# Designing a nanobody against the toxin RelE

The target is the addiction module toxin RelE from Gammaproteobacteria.

Target sequence: MKKMITIIEFAGFLSQVGNSISPDERDEFITYIANNPEVGDIIPGTGGVRKVRWGSKDKGKSGGVRVIYYFYNESAPIFLLTVYGKGEKENLSPEQKKQISALAQVLKAECKLNRSQHYD

Starting nanobody (both chains are numbered sequentially): QVKLQQSGGGLVQPGGSLRLSCAASESIAGYALTGWYRQAPGNQRELVATIVLPHFMLYADSVKGRFTISRDNAKNTVYLQMNNLEPGDTAVYYCNLLDLGPNLKPKLYWGQGTQVTVSS

Predicted complex (target, then binder):
């Protein structure tokens, strides 16, 4: 059965994305991550949160952004957590890792709910 | 500093109904996830139902068709209508709000818990 991956944008992503990319570039990114959900590297110590560098392929792009997201599997939404523009922070602090790990546990529970619907 | 005040639990016979309320001290309209979890003694806390912005209501298989999650943004309150209750629904129920601000600043808040007991 073919399934479309749902994208959920957290306030952290929404509040930062307009500072970094245009609405058209945001739509391109959403398509990109939906088709390549495992492209980002897992951030150690976060329980599966990933980061990916992405930049538009079109002429005139100013460079990449780094998107922090959570992906469990293709039966669950991708959660866009935040985005950093060029020249912004690259690494999570130990406190940020602790906070995101706690969030990842909640998101994992959410993702498992979607999975169980397919095995009944 | 969001505070979640729960009410509406209690003792009910099998087949009965209860409505749980979870009133927030601030606006809930912008939270990406609002949900209800439950925990029976000796068990891990489990997701029961969630509202995922913008429009998705998801339910654990064990409560589908019997429970309904809703929210009233004007009253900053999340509800869980529980119908056709069974002894297996006996647990402490917790509401939460979940989002993530800029720089992975967490917005995760839990209510104090509400006991639901379904007794024959």
């Amino acid at each position: 059965m073919k399934k479309m991956i749902t994208i959920i944008e957290f306030a952290g992503f929404l509040s930062q994305v307009g500072n970094s990319i245009s609405p058209d570039e945001r739509d391109e990114f959403i398509t990109y991550i939906a088709n390549n959900p495992e492209v980002g590297d897992i951030i150690p110590g976060t329980g599966g949160v990933r980061k990916v560098r992405w930049g538009s392929k079109d002429k005139g792009k100013s460079g990449g952004v780094r998107v922090i997201y959570y992906f469990y599997n293709e039966s669950a939404p991708i959660f866009l957590l935040t985005v950093y523009g060029k020249g912004e922070k690259e690494n999570l602090s130990p406190e940020q890792k602790k906070q995101i790990s706690a969030l990842a546990q909640v998101l994992k529970a959410e993702c498992k709910l979607n999975r169980s619907q397919h095995y009944d | 500093q969001v505070k979640l005040q729960q009410s509406g639990g209690g003792l009910v016979q099998p087949g009965g109904s209860l409505r749980l309320s979870c009133a927030a001290s601030e606006s809930i309209a912008g939270y990406a996830l609002t949900g209800w979890y439950r925990q029976a003694p000796g068990n891990q806390r489990e997701l029961v139902a969630t509202i995922v912005l913008p429009h998705f209501m998801l339910y654990a298989d064990s409560v589908k068709g019997r429970f309904t999650i809703s929210r009233d943004n004007a009253k900053n309150t999340v509800y869980l209508q529980m119908n056709n209750l069974e002894p297996g629904d006996t647990a402490v129920y917790y509401c939460n709000l979940l989002d993530l601000g800029p720089n992975l600043k967490p917005k995760l808040y839990w209510g104090q818990g509400t006991q639901v007991t379904v007794s024959s």

Every structure and binding outcome here is computed, not measured.

## The CDR3 loop

Binder P102 grazes target G12, S15 and Q16, while binder L104 packs against target T82, L92 and I100. Would P102→Y + L104→Q hurt binding? Yes, it is predicted to hurt, so the starting design remains the running best. The variant has no reliable placement on the target. Either ring bulk at 102 or polarity at 104 could be responsible.

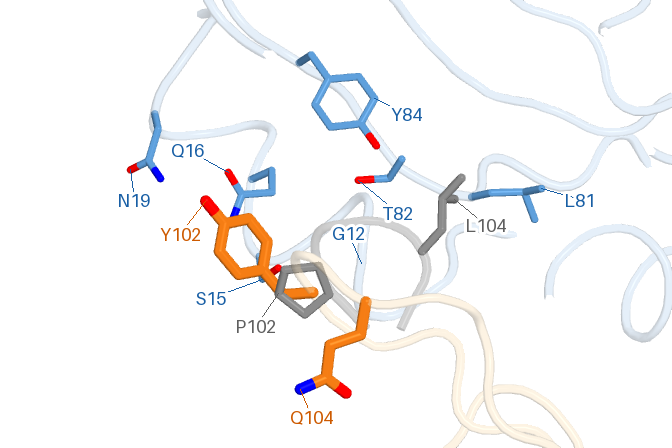
P102→Y + L104→Q laid onto the earlier pose near target G12, S15 and T82, with old side chains gray, new ones orange and target residues blue. Each close-up shows one of several predicted models, with close polar atoms joined by dashes; only those that persist from model to model count as bonds in the text.

Binder N96 has no steady contact, D99 hydrogen-bonds to the backbone of target A11, and G101 brushes target G12. After N96→Q + D99→I + G101→Q, how well does the nanobody bind? Probably far less well, and the changes are dropped. No dependable binding geometry emerges. Isoleucine cannot make aspartate's side-chain hydrogen bond, and glutamine may crowd position 101.

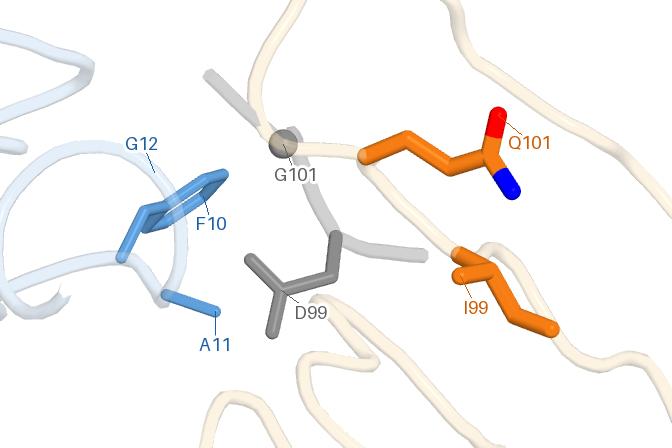
D99→I and G101→Q beside target F10, A11 and G12.

Binder P102 only skims target G12, S15 and Q16. Should P102→L alone be a priority to make? No, predicted binding falls, so proline stays. The complex becomes uncertain, suggesting that even this lightly touching position matters, perhaps because a longer side chain disturbs the loop.

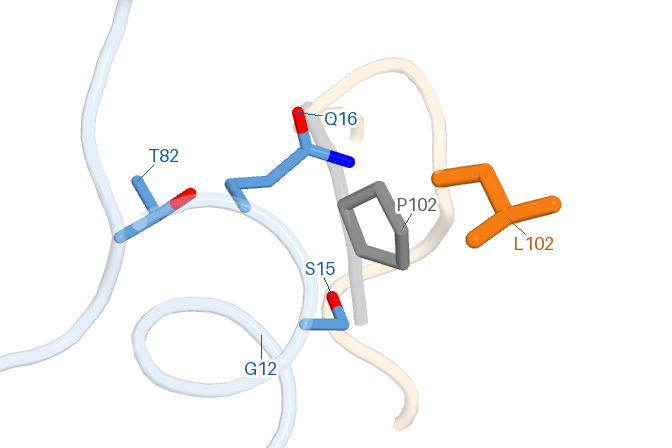
P102→L near target G12, S15, Q16 and T82.

## CDR2 and CDR3 across the target's face

Binder V52 rests on target I8, F56 on target T6, and P106 on target Q99. Does V52→F + F56→I + P106→I favor binding or disfavor it? The prediction favors it, and this becomes the running best. F52 now also reaches target P77, while I56 keeps the old contact. I106 packs along the target helix at Q99, A102 and L103, and its backbone hydrogen-bonds to Q99. Broader hydrophobic coverage plausibly helps, though the three changes cannot be separated.

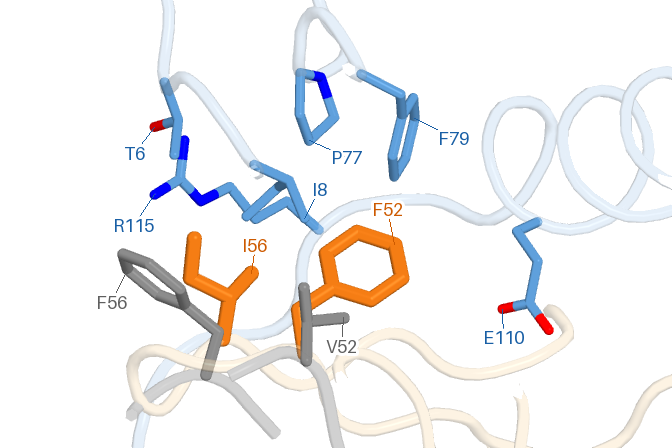
V52→F and F56→I near target T6, I8, P77 and F79.

Binder F52 covers target I8 and P77, L104 meets target T82, Q96 and I100, and I106 lies along target Q99, A102 and L103. Would F52→W + L104→F + I106→S weaken binding? Yes, the predicted loss is large, and the variant is discarded. Its position on the target is unresolved. The larger rings may fit poorly, and serine offers little hydrophobic surface.

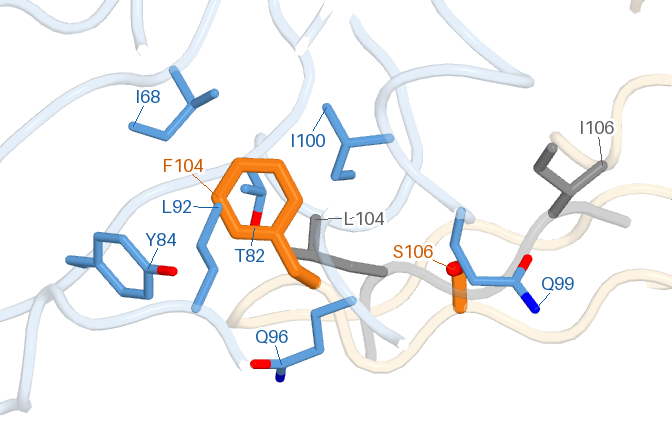
L104→F and I106→S near target T82, L92, Q99 and I100.

Binder Y59 leans on target S116, and D99 packs on target F10 while bonding to the backbone of target A11. How does binding look after Y59→R + D99→S? Probably much weaker, so neither is kept. R59 merely grazes target L113, and S99 loses the hydrogen bond. Neighboring binder L100 also loses its backbone bond to target A11, hinting that aspartate helps align this stretch.

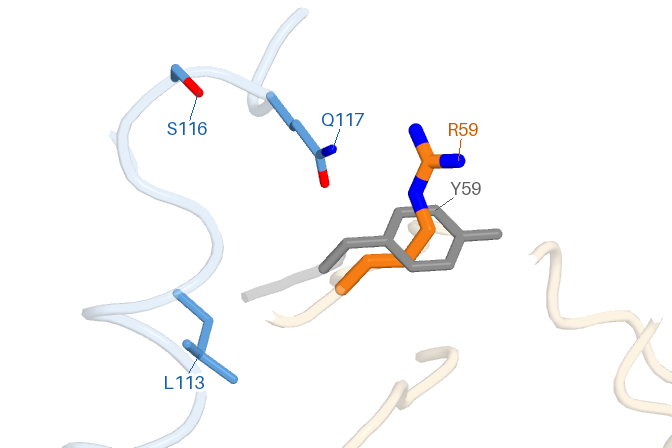
Y59→R near target L113, S116 and Q117.

Binder L98 touches target L103 and V106. Binder L100 nestles against target F10, L81 and L103, with backbone bonds to target A11 and G12, and binder G101 brushes that same G12. Is L98→R + L100→A + G101→R worth prioritizing? No, predicted binding drops sharply, and the running best stands. R98 gains a salt bridge to target E110, but A100 loses target L103 and the A11 bond. The charge pair apparently cannot offset thinner packing or the bulk added at 101.

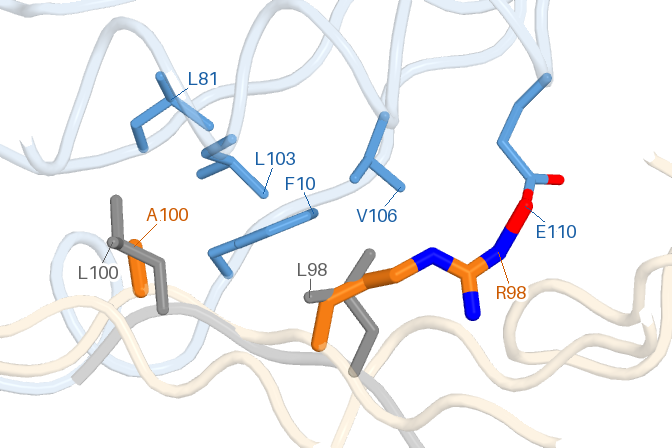
L98→R and L100→A among target F10, L81, L103, V106 and E110.

Binder P54 has no lasting contact, Y59 touches target S116, and L98 meets target L103 and V106. Does P54→V + Y59→R + L98→F favor binding? It is predicted to disfavor it, and is set aside. V54 stays out of contact, R59 touches only lightly, and F98 loses target V106. A flat ring may follow this helix less well than leucine, though the other changes could contribute.

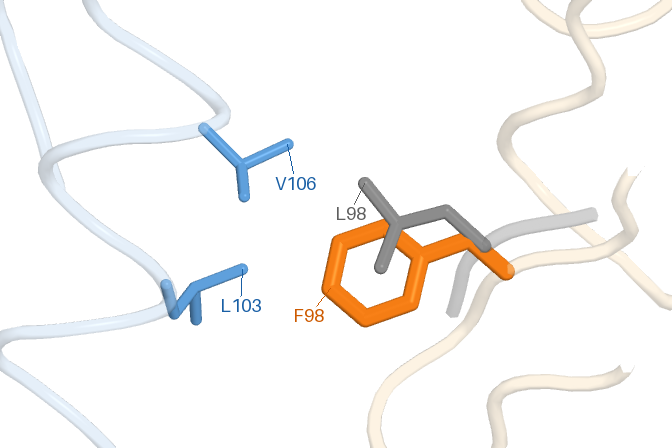
L98→F beside target L103 and V106.

Binder F52 sits on target I8 and P77, and L100 on target F10, L81 and L103. Would F52→Y + L100→H harm binding? Yes, the model expects harm, so both revert. Y52 adds target F79, and H100 hydrogen-bonds to the backbone of target L81 but loses the backbone bond to target A11. Placing a polar ring among hydrophobic side chains may cost more than its new bond returns.

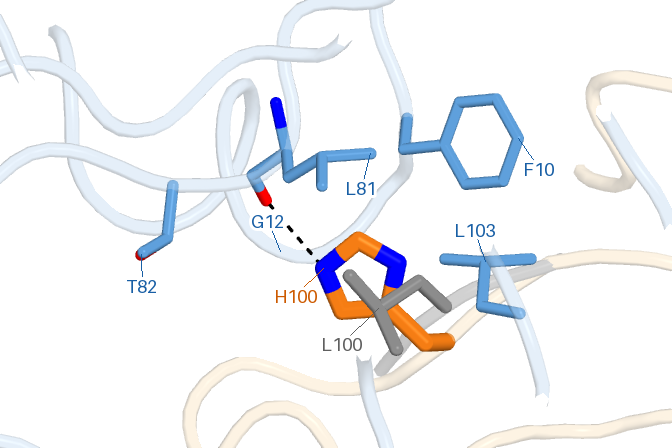
L100→H among target F10, G12, L81 and L103.

Binder N103 lightly touches target Q96, while L104 packs on target T82, Q96 and I100. How well does the design bind after N103→S + L104→F? Probably less well, leaving the running best in place. S103 remains peripheral, and F104 additionally reaches target I68, Y84 and L92. Yet binder L100 loses its backbone bond to target A11, so accommodating the ring may shift the loop.

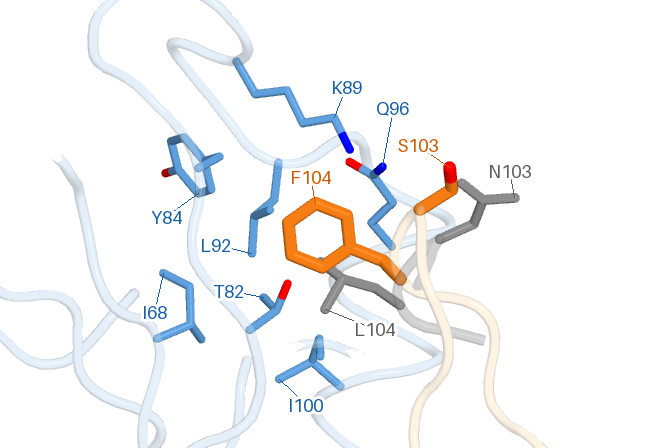
N103→S and L104→F near target I68, T82, Y84, L92 and Q96.

## Contacts from all three loops

In CDR1, binder L33 touches target F10 and E110. Binder I56 meets target T6, and L100 meets target F10, L81 and L103. Should L33→F + I56→V + L100→I take priority? No, predicted binding falls steeply, and none is kept. F33 adds target F79 and L107, V56 trades target T6 for Q117, and I100 keeps its packing but loses the bond to target A11. These changes in shape may displace the loops despite preserving hydrophobicity.

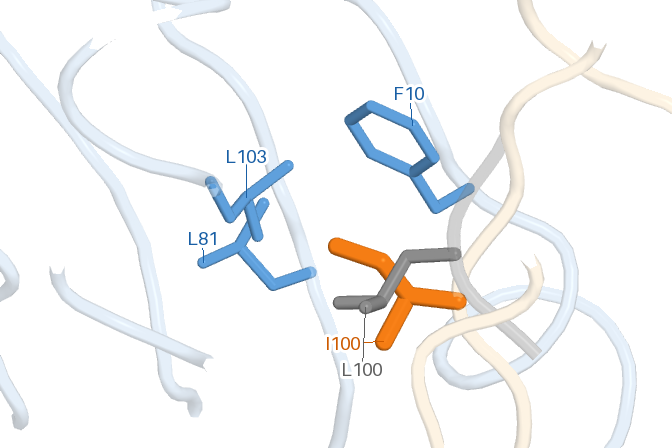
L100→I against target F10, L81 and L103.

Binder G101 makes glancing contact with target G12. Does G101→S favor binding or disfavor it? Neither, the prediction suggests, and glycine stays. Serine touches just as lightly. Binder P102 gains contacts while L100 loses its bond to target A11, so a small side chain seems tolerable, and losing that bond is not always costly.

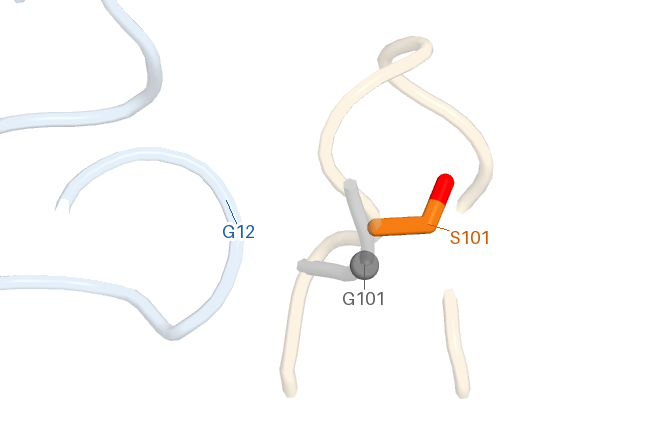
G101→S next to target G12.

Binder Y59 rests against target S116. Would Y59→F hurt binding? No, there is likely no real effect, and tyrosine is retained. F59 skims target L113, S116 and Q117, while binder L58 picks up target N114. The hydroxyl appears dispensable.

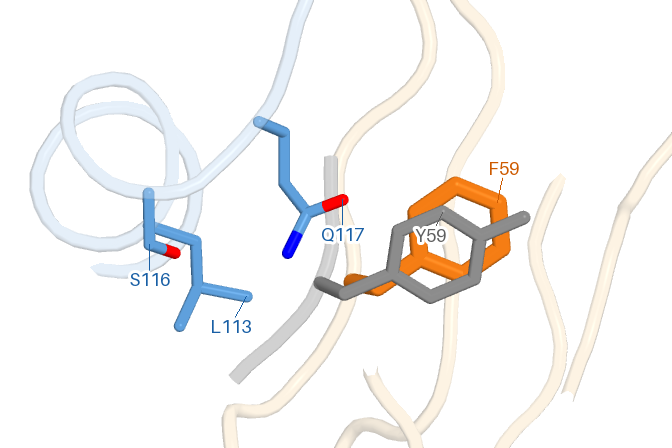
Y59→F near target L113, S116 and Q117.

Binder I106 packs on target Q99, A102 and L103. What happens to binding after I106→T? It probably weakens greatly, so isoleucine stays. The model finds no convincing arrangement for the complex. Threonine is branched like isoleucine but smaller and polar. Together with the earlier serine variant, this suggests the helix needs a nonpolar partner.

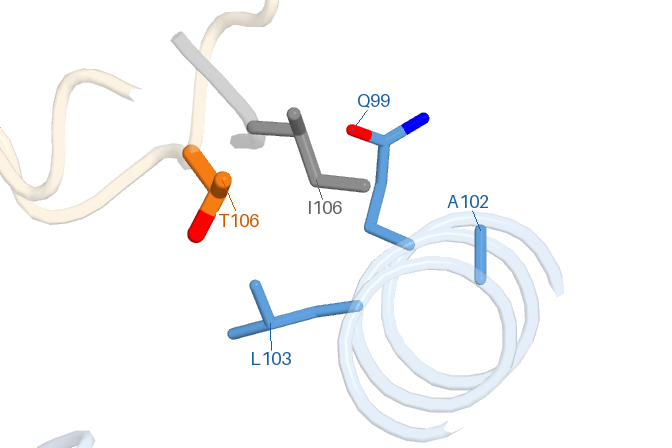
I106→T laid onto the earlier pose beside target Q99, A102 and L103.

Binder G101 just brushes target G12. Does G101→K deserve priority? No, predicted binding falls a long way, and the change is dropped. The docking becomes unreliable. Serine was tolerated, whereas every variant with glutamine, arginine or lysine here fared badly, which points to limited room for a long side chain.

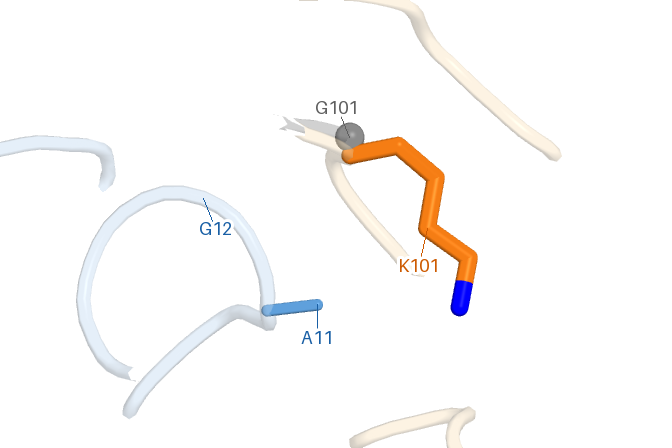
G101→K near target A11 and G12.

## The CDR2 turn and neighboring contacts

Binder P54 makes no steady contact with the target. Does P54→Q favor binding or disfavor it? The prediction strongly favors it, making this the running best. Q54 has no steady contact either. Binder L58 gains target N114, and M57 loses a backbone bond to target S116. These shifts do not explain the gain, though removing proline may let CDR2 settle differently.

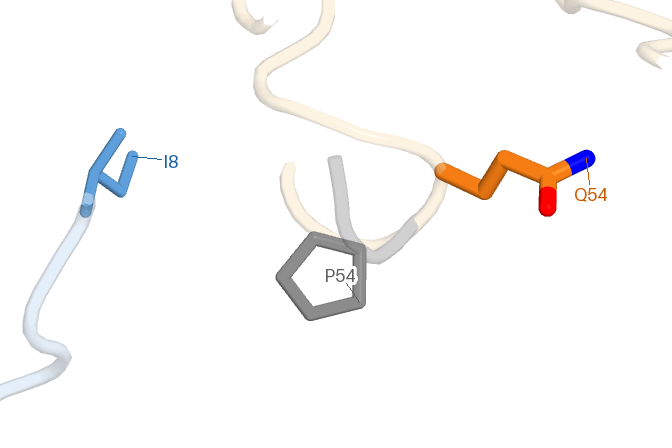
P54→Q with target I8 nearby.

Binder H55 likewise has no stable contact. Would H55→G hurt binding? Yes, it is predicted to hurt badly, so histidine remains. G55 is also out of contact, but binder F52 loses target P77 and L100 loses its bond to target A11. The effect seems indirect, perhaps because glycine loosens the turn.

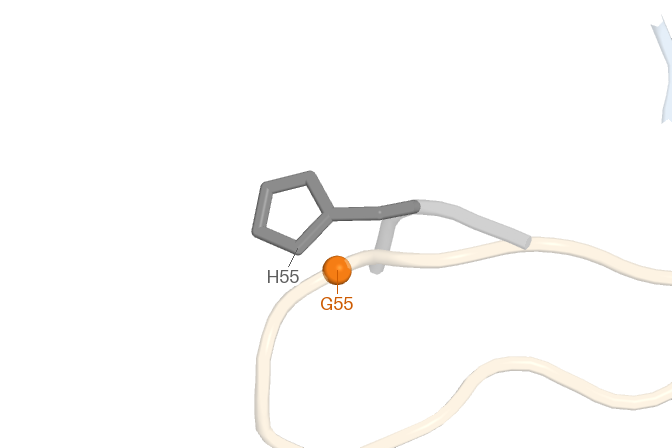
H55→G, with no target residue close enough to draw.

Binder L33 packs on target F10, and P102 grazes target G12 and S15. After L33→I + P102→T, how well does the nanobody bind? Probably better, and both changes enter the running best. Each keeps the same partners, while binder Y59 regains packing on target S116. The contacts say little about why, and neither change can be credited alone.

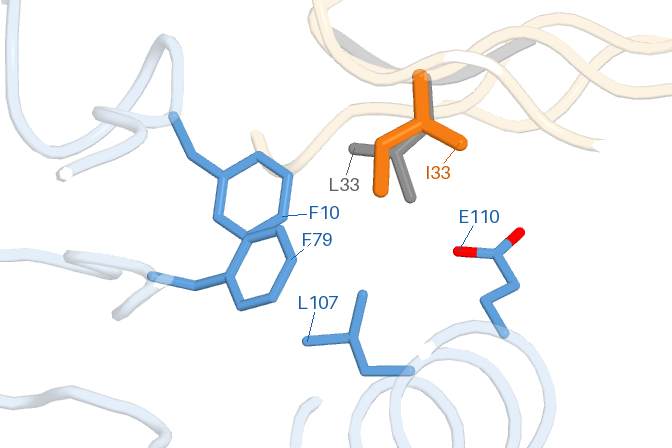
L33→I near target F10, F79, L107 and E110.

Binder F52 now covers target I8, P77, F79 and E110, while L100 lies against target F10, L81 and L103. Should F52→Y + L100→F be prioritized? No, predicted binding declines, and the running best is unchanged. Y52 hydrogen-bonds to target E110, and F100 adds target Q99 and I100. However, binder L58 and Y59 lose contacts with target L113, N114 and S116, so the extra bulk may tilt the nanobody away from the target's tail.

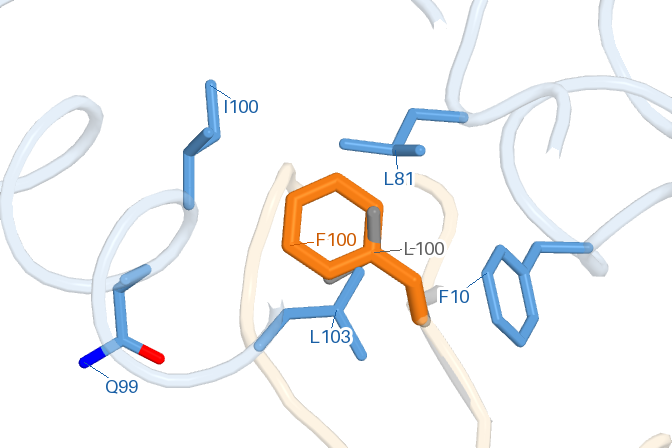
L100→F among target F10, L81, Q99, I100 and L103.

## What RelE asks of a binder

The best design carries L33→I + V52→F + P54→Q + F56→I + P102→T + P106→I. It is predicted to bind far better than the start, with a confidently modelled interface.

Final sequence: QVKLQQSGGGLVQPGGSLRLSCAASESIAGYAITGWYRQAPGNQRELVATIFLQHIMLYADSVKGRFTISRDNAKNTVYLQMNNLEPGDTAVYYCNLLDLGTNLKIKLYWGQGTQVTVSS

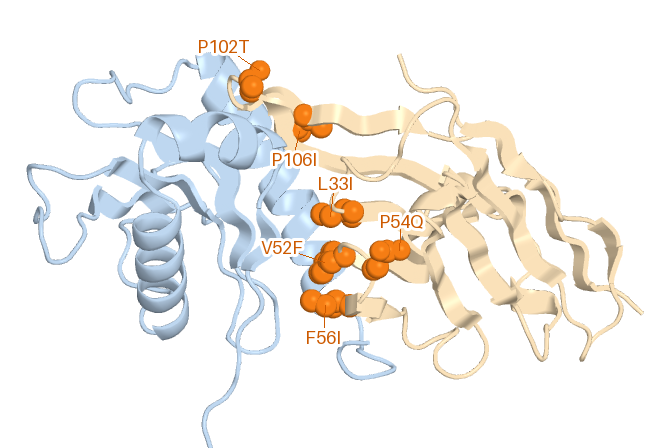
The final complex, with the target pale blue, the binder pale orange and side chains that differ from the start as orange spheres.

The predictions favor a closely fitted hydrophobic CDR3. Binder L100 meets target F10, L81 and L103, flanked by L98 and L104, while I106 covers the target helix from Q99 to L103. Binder D99 and the L100 backbone supply hydrogen bonds around target A11 and G12. Every variant replacing D99 or these leucines scored below its parent in prediction, although always alongside other changes.

In the other loops, the predictions favor isoleucine at 33 against target F10, phenylalanine at 52 over target I8, P77 and F79, and isoleucine at 56 by target T6. Binder L58 and an aromatic residue at 59 follow the target's tail. Glutamine at 54 and histidine at 55 are favored despite making no steady contact.

The predictions argue against long side chains at 101, leucine at 102, small polar residues at 106 and glycine at 55. They also caution against choosing a larger ring or a new charge pair merely because it adds contacts.